# An antibody Fv against an acidic face of a PqqD family protein

The binder covered a strongly acidic surface of a PqqD family protein from an Omnitrophica bacterium, made up mainly of helices and their connecting loops. All structures and binding effects described here were computed, and none was measured.

Target sequence: MSPDLFQAKISRNPKVAWQKIEDKIVAVHPEKRRIHIIYDSGVSIWEALAKPKRFEEIVDFILEDYEVGENIVNKDVGNFLKVLKDKELISLEE

Starting Fv: VH: QVQLVQSGAEVKKPGASVKVSCKASGYTFTRSYIHWVRQAPGQGLEYMGWIKPGSGRTNYAQKFQGRVTMTRDTSISTVYMEVRRLRSDDTAVYYCATVVKRQRVWGQGTLVTVSS VL: DIVMTQSPSSLSASVGDRVTITCRASQNVRNYLHWYQHEPGKAPKLLIYAASKLAGGVTSRFSGSGSGTDFTLTISTLQPEDFATYYCLQTRFSPLTFGGGTKVDIK

Folding the sequences together gives this model.
């Protein structure tokens, strides 16, 4: 059973090595040794996680940059966080 | 610096279509949204919708659903906004705009005149 | 869509006057409310963002206040260059919506 994305405190997985290169995030999964590239608006979501945040706080951070409406950003942030969770690039804490 | 440059003025007949371009420079094109706003003579600013250049996904204000199409060409950092089945009340100055590092940047505007 | 009701629709004022313009949202938009200055033939210019924050390069004669549904733009001492139309814009919900505008004319 996994913590609920929409209620948990979300952070970058501290075991993931990553670096920002030319406005992209290059991340290496600690166990699978796979390289993951985060680009476009996903970089902003990764940057929001410089400090642990709840879902709503990530959305507010993104709204300052993108101004496309909470209804759009909620969906996009939620979908992207699910991808990051599935790739084990983030940690959830209730 | 961040700049949006639009195509020139157009004169069209009712029933025709118009396609306005907006070329972006000075930032990562795919890391933004491009908004379109218009102003008809004697009227206020009217929001039309946005396109996300990285994916091509669009969102249109309800009034423009079905008549407006926004597209992009990432190889030349350009978005396009097309209005079909033009009517005289589509006469307006059309603007593209974006937000980059919390600054709102606007194109210079494109006058589209629809007359018989 | 969120309706933004702006008042007055127009006003006349003298140089030196204090001018107050209001904007009411049909739903709570928190502080995702911005004020623009617009002159025909030019691109709109951001004055105030996030309800009360002054945009870069904008004179401190402009200020904004409010949150939720009721917002105010104030010009403390009207200058000749301030004759324009002013718009509020909400960005909490897509589609974004502008207020109807307030035209400020000099007497």
């Amino acid at each position: 059973m996994s913590p609920d994305l929409f209620q948990a405190k979300i952070s970058r997985n501290p075991k993931v090595a990553w670096q920002k290169i030319e406005d992209k995030i290059v991340a290496v999964h600690p166990e699978k040794r796979r390289i993951h590239i985060i680009y476009d608006s996903g970089v902003s979501i990764w940057e929001a996680l410089a400090k642990p945040k709840r879902f709503e706080e990530i959305v507010d951070f993104i709204l300052e940059d993108y101004e496309v409406g909470e209804n759009i950003v909620n969906k996009d942030v939620g979908n992207f966080l699910k991808v990051l969770k599935d790739k084990e690039l983030i940690s959830l804490e209730e | 610096q961040v700049q949006l440059v639009q195509s020139g003025a157009e004169v069209k007949k009712p029933g025709a279509s118009v396609k306005v371009s907006c070329k972006a420079s000075g930032y990562t094109f795919t890391r933004s949204y491009i908004h379109w706003v218009r102003q008809a003579p004697g009227q206020g600013l009217e929001y039309m919708g946005w396109i996300k250049p990285g994916s091509g996904r669009t969102n249109y204000a309800q009034k423009f659903q079905g008549r407006v199409t926004m597209t992009r060409d990432t190889s030349i950092s350009t978005v396009y906004m097309e209005v079909r089945r033009l009517r005289s009340d589509d006469t307006a100055v059309y603007y593209c705009a974006t937000v980059v590092k919390r600054q709102r940047v606007w194109g210079q505007g494109t006058l589209v005149t629809v007359s018989s | 869509d969120i309706v933004m009701t702006q008042s007055p629709s127009s006003l006349s004022a003298s140089v030196g006057d204090r001018v107050t313009i209001t904007c009411r949202a049909s739903q709570n938009v928190r502080n995702y409310l911005h004020w623009y200055q617009h002159e025909p033939g030019k691109a709109p210019k951001l004055l105030i963002y996030a309800a009360s924050k002054l945009a870069g390069g904008v004179t401190s004669r402009f200020s904004g206040s409010g949150s939720g549904t009721d917002f105010t733009l104030t010009i403390s001492t009207l200058q000749p260059e301030d004759f324009a139309t002013y718009y509020c814009l909400q960005t909490r919900f897509s589609p974004l919506t502008f207020g109807g505008g307030t035209k400020v004319d000099i007497k």

Heavy- and light-chain residues carry the prefixes H: and L:, and target residues carry none. Numbering is sequential along each chain and follows no antibody scheme. Each variant was made from, and compared with, the best design at that point, called the template.

## The Leu63 to Glu70 stretch and its surroundings

The first variant combined H:Arg57 to His, L:Thr91 to Arg and L:Arg92 to Lys. H:Arg57 in CDR-H2 had formed a salt bridge with Asp76, while in CDR-L3, L:Thr91 lay against Glu67 and L:Arg92 paired with Glu70 through both charge and backbone. Predicted affinity decreased sharply. L:Arg91 hydrogen-bonded to the backbone of Leu63, Tyr66 and Val68, and L:Lys92 held Glu70, but H:His57 made no lasting contact. The H:Tyr33 bond to Asp76 and the L:Arg30 bridge to Asp60 also disappeared, so gains at the centre may have come at the expense of the edges.

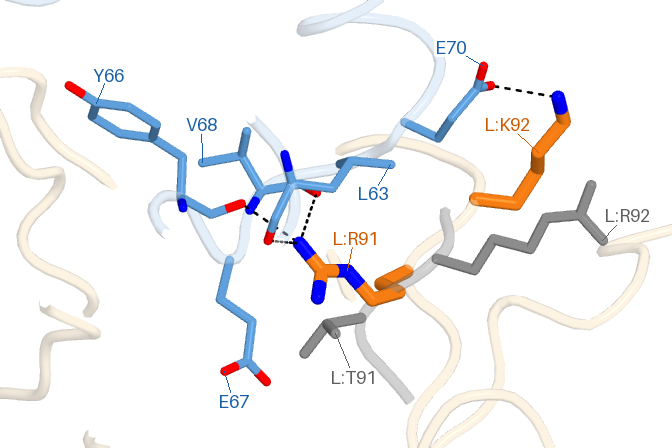
L:Thr91 to Arg and L:Arg92 to Lys near Leu63, Glu67 and Glu70, with old side chains in gray, new ones in orange and target residues in blue. Only one of the repeated predictions is pictured each time, with dashes for its possible hydrogen bonds; the text goes by what most predictions agree on, which may be fewer bonds.

L:Thr91 to Phe was next tested alone, placing a ring where the threonine had met Glu67. Predicted affinity was essentially unchanged. The ring reached Leu63 as well as Glu67, but L:Ser94 let go of Asn71 and Ile72, which may have offset the added packing.

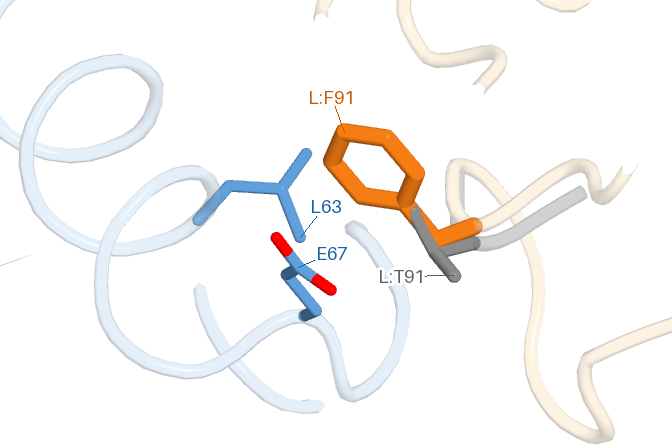
L:Thr91 to Phe beside Leu63 and Glu67.

L:Arg92 to Lys, at the Glu70 contact, was then joined by H:His35 to Leu and H:Gly54 to Lys. The histidine had only brushed Tyr66, Glu67 and Val68, and the glycine had grazed Asp40. This variant was predicted to bind far more weakly. No reliable pose emerged, so the loss could not be traced to a particular substitution.

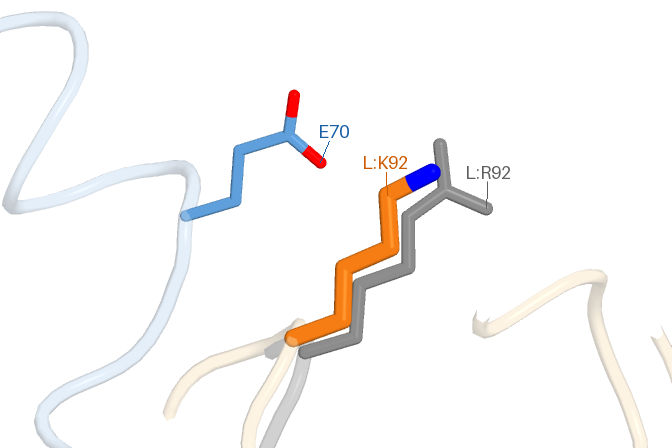
L:Arg92 to Lys beside Glu70.

A light-chain variant carried L:Arg30 to Tyr, L:His34 to Tyr and L:Arg92 to Gln. The arginines had bridged to Asp60 and Glu70, respectively, and the histidine had been at the margin of Glu67. The set was predicted to destabilize the complex severely. Its pose was uncertain, although removing positive charge opposite an acidic surface was a plausible cause.

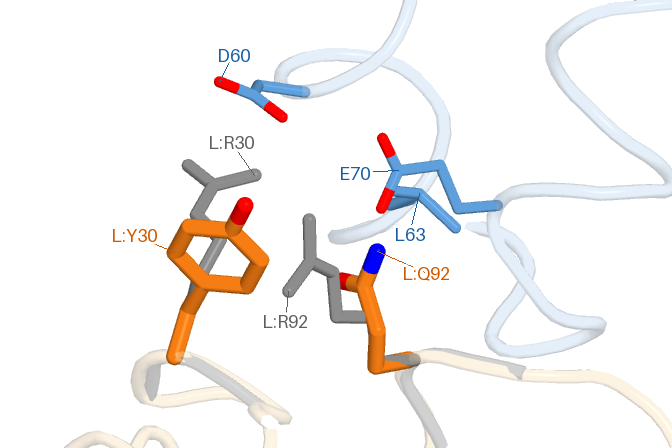
L:Arg92 to Gln and L:Arg30 to Tyr near Asp60, Leu63 and Glu70, with the variant laid onto the template's pose.

H:Val99 to Ile in CDR-H3 and L:Leu96 to Val in CDR-L3 resized aliphatic side chains that had rested on Glu67 and Val68, respectively. The variant came out behind in the prediction. H:Ile99 extended to Asp65, but the shorter L:Val96 scarcely reached Val68, and L:Ser94 lost Asn71 and Ile72. A looser fit along this loop may have been responsible.

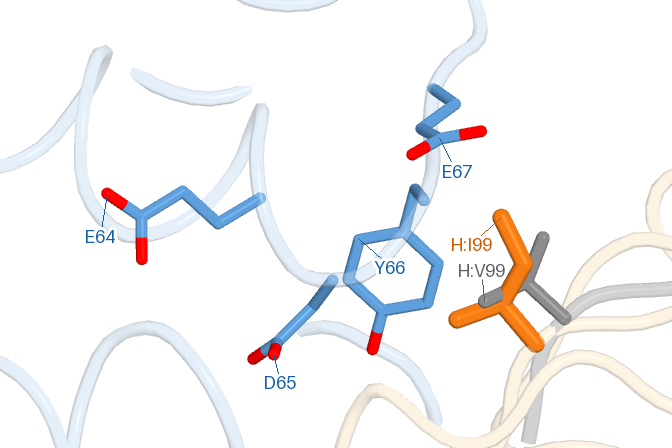
H:Val99 to Ile beside Glu64, Asp65, Tyr66 and Glu67.

## The patches around Asp23, Asp40, Asp60 and Asp76

H:Arg57 to Glu and L:Arg30 to Ile replaced the salt-bridge partners of Asp76 and Asp60. Together they were predicted to weaken binding. H:Glu57 sat near the like charge of Asp76, and L:Ile30 only skimmed Glu70. Either lost ion pair could have contributed, as this variant did not separate them.

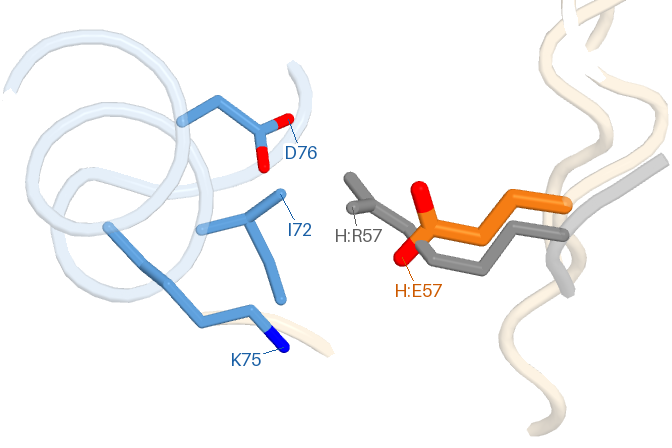
H:Arg57 to Glu near Ile72, Lys75 and Asp76.

H:Arg31 to Tyr altered a well-connected residue of CDR-H1. Though close to the positive Lys20, the arginine had bridged to Asp23 and Glu47, hydrogen-bonded to Ser44 and lain against Asp23, Asp40 and Val43. Predicted affinity decreased. Tyrosine preserved the packing and bonded to the Asp23 backbone, but the salt bridges were gone, and H:Lys52 lost Ser41 and Asp76. Bulk apparently could not stand in for charge.

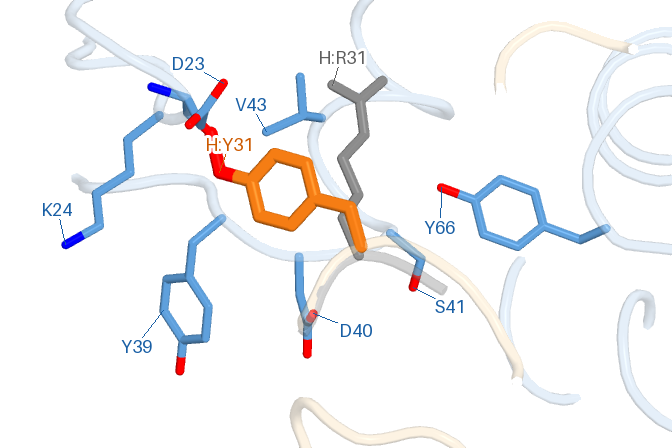
H:Arg31 to Tyr among Asp23, Asp40, Val43 and Tyr66.

The same arginine was changed again in a variant combining H:Arg31 to Phe, H:Tyr33 to Leu and H:Lys52 to Asn. H:Tyr33 had covered Tyr66 and Val68 and bonded to Asp76, while H:Lys52 had engaged Ser41 and Asp76. The variant fell far behind in the prediction and could not be placed with confidence. The combined loss of positive charge and an aromatic contact probably left the heavy chain poorly matched to the target.

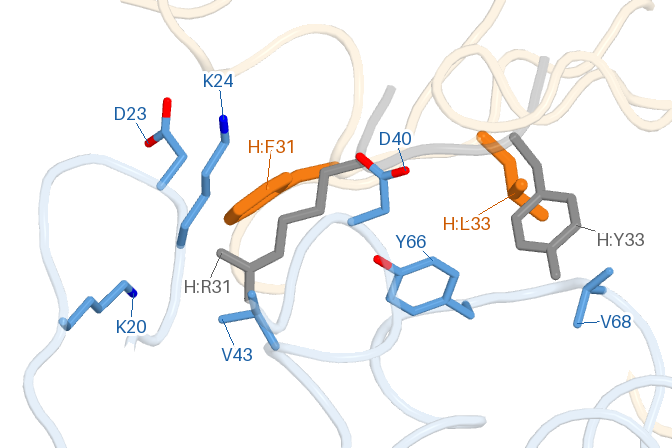
H:Arg31 to Phe and H:Tyr33 to Leu near Asp23, Asp40, Tyr66 and Val68.

L:Arg30 to Ser, at the Asp60 salt bridge, was paired with L:Thr91 to Phe, at the Glu67 contact. The pair was predicted to bind more weakly. L:Phe91 again lay on Leu63 and Glu67, whereas L:Ser30 found no steady partner. Because the phenylalanine had been neutral alone, loss of the arginine was the likelier cause.

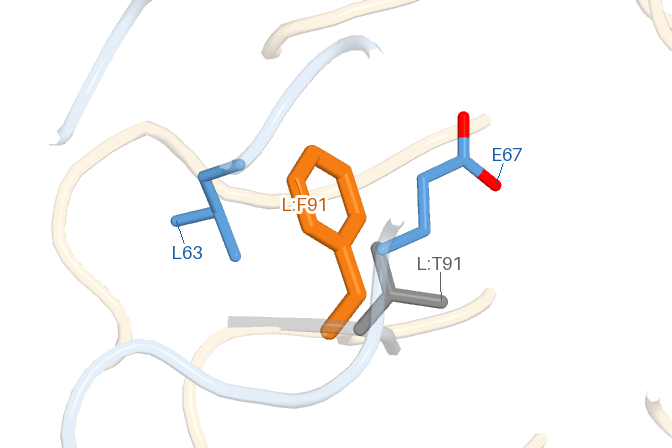
L:Thr91 to Phe against Leu63 and Glu67.

H:Arg31 to Asp reversed the charge of the residue that had bridged to Asp23 and Glu47. A large decrease in predicted affinity followed. The aspartate made only a backbone hydrogen bond to Tyr66, and the neighbouring H:Thr30 lost its bond to Asp40. Unlike tyrosine, it gave up packing as well as positive charge, which probably explained the greater penalty.

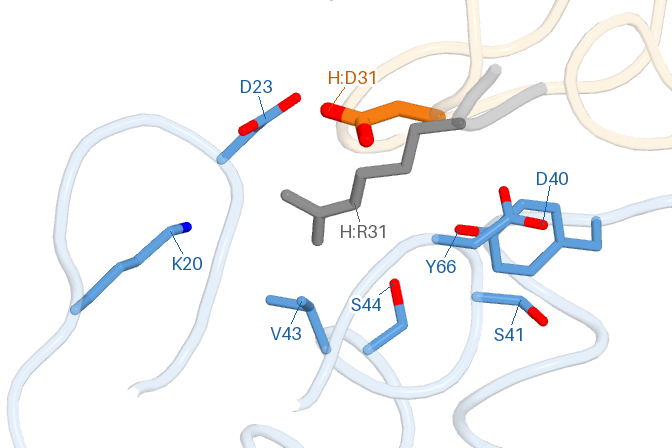
H:Arg31 to Asp near Asp23, Asp40, Val43, Ser44 and Tyr66.

The next variant carried H:Thr30 to Leu, H:Ser32 to Thr and L:Arg30 to Leu. These residues had, in turn, hydrogen-bonded to Asp40, grazed Tyr66 and bridged to Asp60. The combination was predicted to weaken binding greatly and gave no dependable pose. Leucine can neither hydrogen-bond nor ion-pair through its side chain, so both aspartates presumably lost a partner.

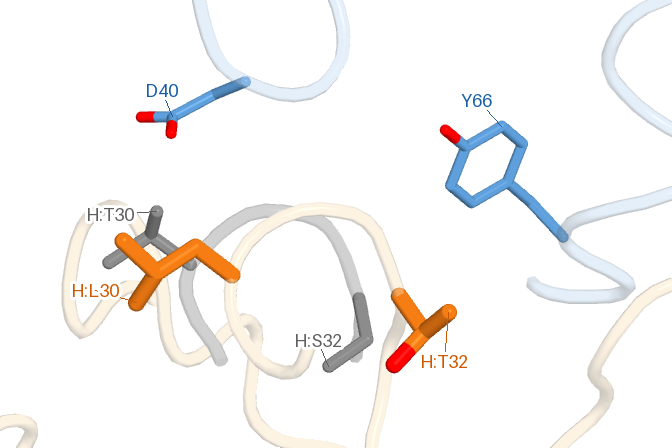
H:Thr30 to Leu and H:Ser32 to Thr near Asp40 and Tyr66.

## Tyr66, Glu67 and Val68

H:Ser32 to Tyr, L:Thr91 to Phe and L:Leu96 to Asn were introduced together. The serine had been marginal to Tyr66, the threonine had contacted Glu67, and the leucine had rested on Val68. Predicted affinity increased, and this variant became the template. H:Tyr32 packed against Tyr66, L:Phe91 covered Leu63 and Glu67, and L:Asn96 and H:His35 bonded to the backbone of Glu67 and Tyr66, respectively. Aromatic packing and backbone recognition seemed to outweigh the loss of the H:Tyr33 bond to Asp76 and of the L:Ser94 contacts, though no single substitution could be credited.

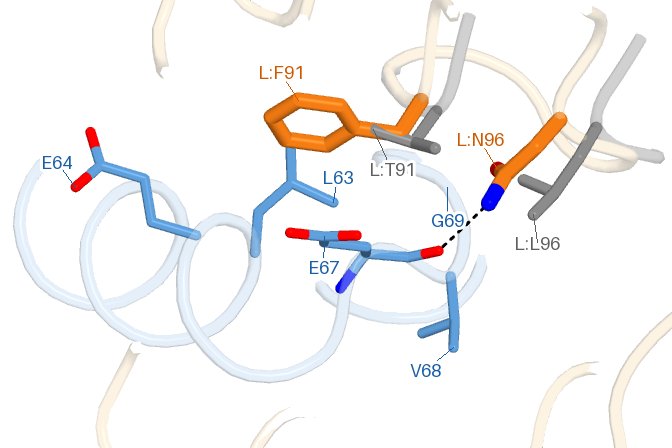
L:Thr91 to Phe and L:Leu96 to Asn around Leu63, Glu67, Val68 and Gly69.

## The helices bearing Glu64 and Ile72

On the new template, H:Arg57 to Glu was tested alone at the Asp76 salt bridge. The variant came out about level in the prediction and was not retained. Although the glutamate faced a like charge, the bridge appeared to contribute little, perhaps because it was exposed to solvent. This pointed to L:Arg30 as the costlier loss when the two arginines were replaced together, albeit on a different template.

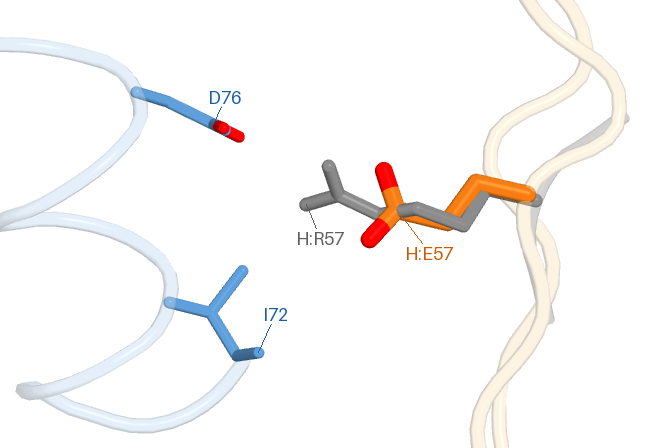
H:Arg57 to Glu beside Ile72 and Asp76.

H:Arg102 to Lys changed the CDR-H3 residue that had bridged to Glu64 and Asp65. Binding was predicted to stay much the same, and the arginine was kept. Lysine maintained the Glu64 bridge and bonded to Asp65 through its own backbone, suggesting that either cation served here.

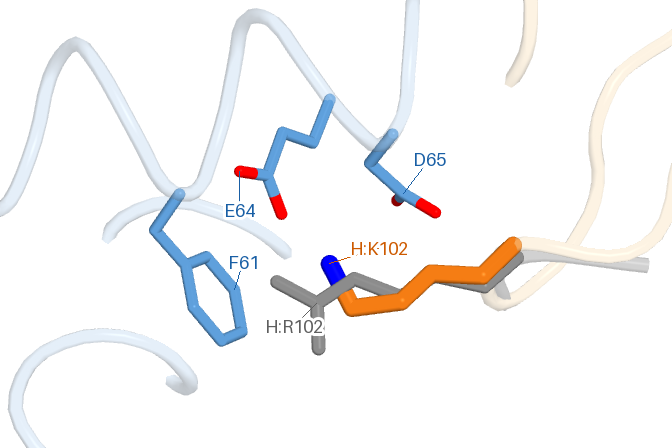
H:Arg102 to Lys near Phe61, Glu64 and Asp65.

H:Asn59 to Arg added a charge at a CDR-H2 position that had barely reached Ile72. Predicted affinity showed no real change, leaving the template in place. The arginine likewise only brushed Ile72, and with no acidic partner its charge probably had little to offer.

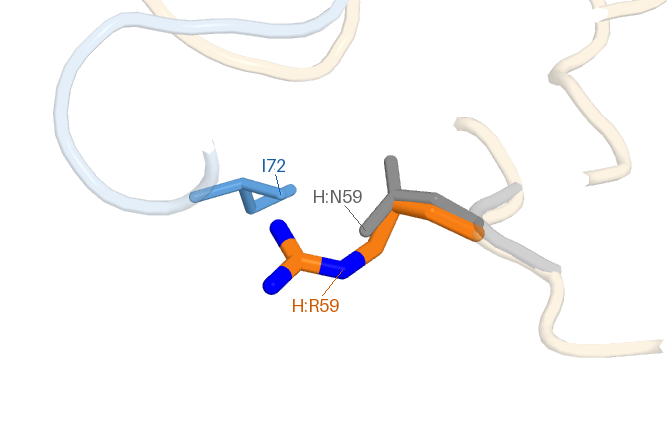
H:Asn59 to Arg beside Ile72.

L:Ser94 to Ala removed a hydroxyl from a residue that by now only skirted Val68, Gly69 and Ile72. The substitution was predicted to stabilize the complex and was carried forward. Alanine made equally faint contacts, but H:Trp50 gained a hydrogen bond to the Val68 backbone. A less polar neighbour may have let this loop settle more closely, though the contacts offered only an indirect explanation.

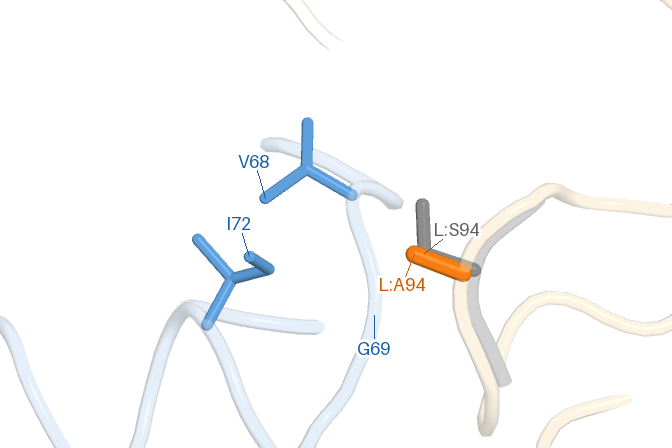
L:Ser94 to Ala near Val68, Gly69 and Ile72.

H:Ser55 to Asp, at a CDR-H2 position with no lasting target contact, was combined with L:Tyr32 to Phe in CDR-L1, where the tyrosine had bonded to Asp60 and leaned on Leu63. This variant was predicted to bind more tightly and became the template. L:Phe32 gave up the hydrogen bond but lay along Asp60, Leu63 and Glu64, while H:Asp55 remained out of contact. Broader packing on the helix was a plausible reason, but an indirect effect of the aspartate could not be excluded.

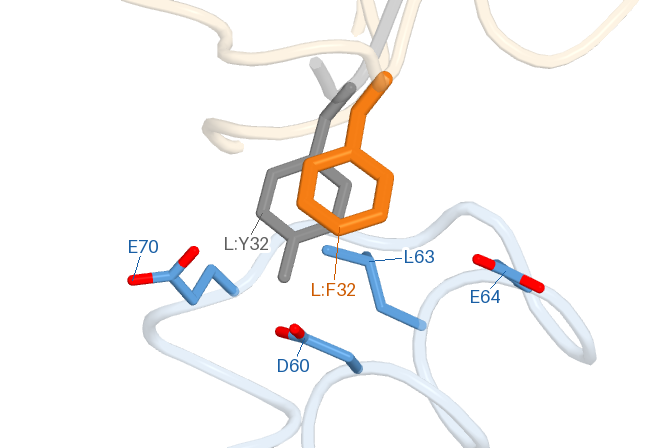
L:Tyr32 to Phe near Asp60, Leu63, Glu64 and Glu70.

## CDR-H1 between Asp40 and Asp76

H:Arg31 to Thr and H:Tyr33 to Arg shifted a positive charge along CDR-H1. The original arginine had bridged to Asp23 and Glu47, and the tyrosine had covered Tyr66 and Val68. The pair was predicted to destabilize the complex strongly. H:Thr31 merely rested on Asp40 and Tyr66, while H:Arg33 bridged to Asp76 but left Tyr66, and H:Trp50 lost its bond to Val68. A bridge to Asp76 seemed a poor exchange for the network around H:Arg31.

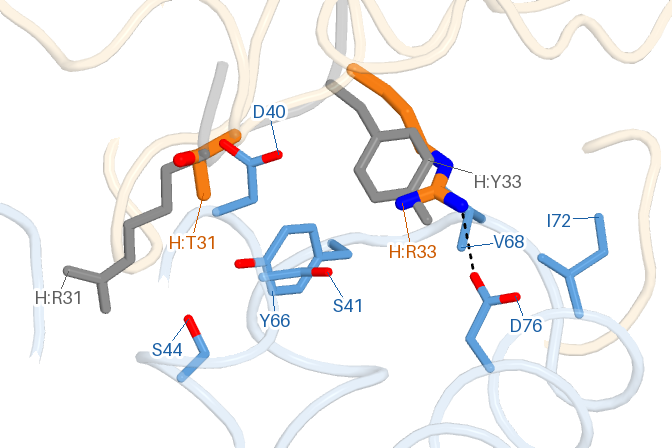
H:Arg31 to Thr and H:Tyr33 to Arg near Asp40, Ser44, Tyr66, Val68 and Asp76.

## The complete interface

The best design was the template carrying H:Ser32 to Tyr, H:Ser55 to Asp, L:Tyr32 to Phe, L:Thr91 to Phe, L:Ser94 to Ala and L:Leu96 to Asn. It came out far ahead of the starting Fv in the prediction, and its interface was modelled with confidence.

Final Fv: VH: QVQLVQSGAEVKKPGASVKVSCKASGYTFTRYYIHWVRQAPGQGLEYMGWIKPGDGRTNYAQKFQGRVTMTRDTSISTVYMEVRRLRSDDTAVYYCATVVKRQRVWGQGTLVTVSS VL: DIVMTQSPSSLSASVGDRVTITCRASQNVRNFLHWYQHEPGKAPKLLIYAASKLAGGVTSRFSGSGSGTDFTLTISTLQPEDFATYYCLQFRFAPNTFGGGTKVDIK

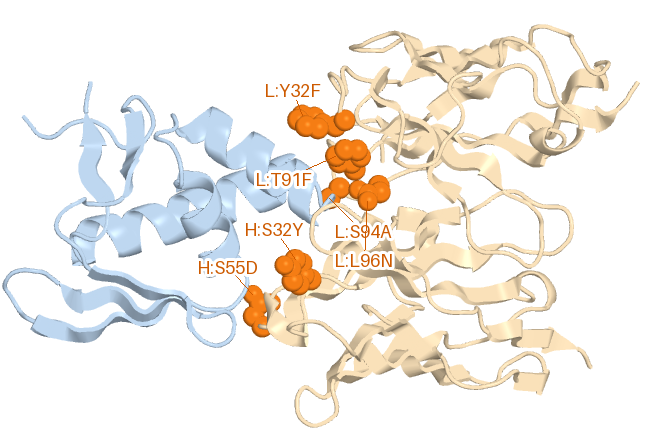
The final complex, with the target in pale blue, the binder in pale orange and side chains that differ from the start as orange spheres.

The predictions favored positive charges placed against specific acidic residues. The clearest case was H:Arg31, facing Asp23 and Glu47, followed by L:Arg30, which reached Asp60 and Glu70 in the final model. Every variant that replaced either was predicted to bind more weakly. Arginine or lysine suited H:102 opposite Glu64 and Asp65. L:Arg92 on Glu70 and H:Arg104 on Glu67 also persisted, but neither was tested alone.

Across the centre, the favored design used aromatic rings, with H:Tyr32 and H:Tyr33 on Tyr66, H:Trp50 on Val68 and Ile72, and L:Phe32 and L:Phe91 on Leu63. Hydrogen-bonding side chains at H:35, H:50 and L:96 met the backbone from Tyr66 to Val68, and alanine was preferred to serine at L:94.

The predictions argued against neutral or acidic replacements for H:Arg31, uncharged ones for L:Arg30, and trading established CDR-H1 contacts for a bridge to Asp76. Positive charge was not useful everywhere, since reversing it at H:57 or adding it at H:59 made little predicted difference.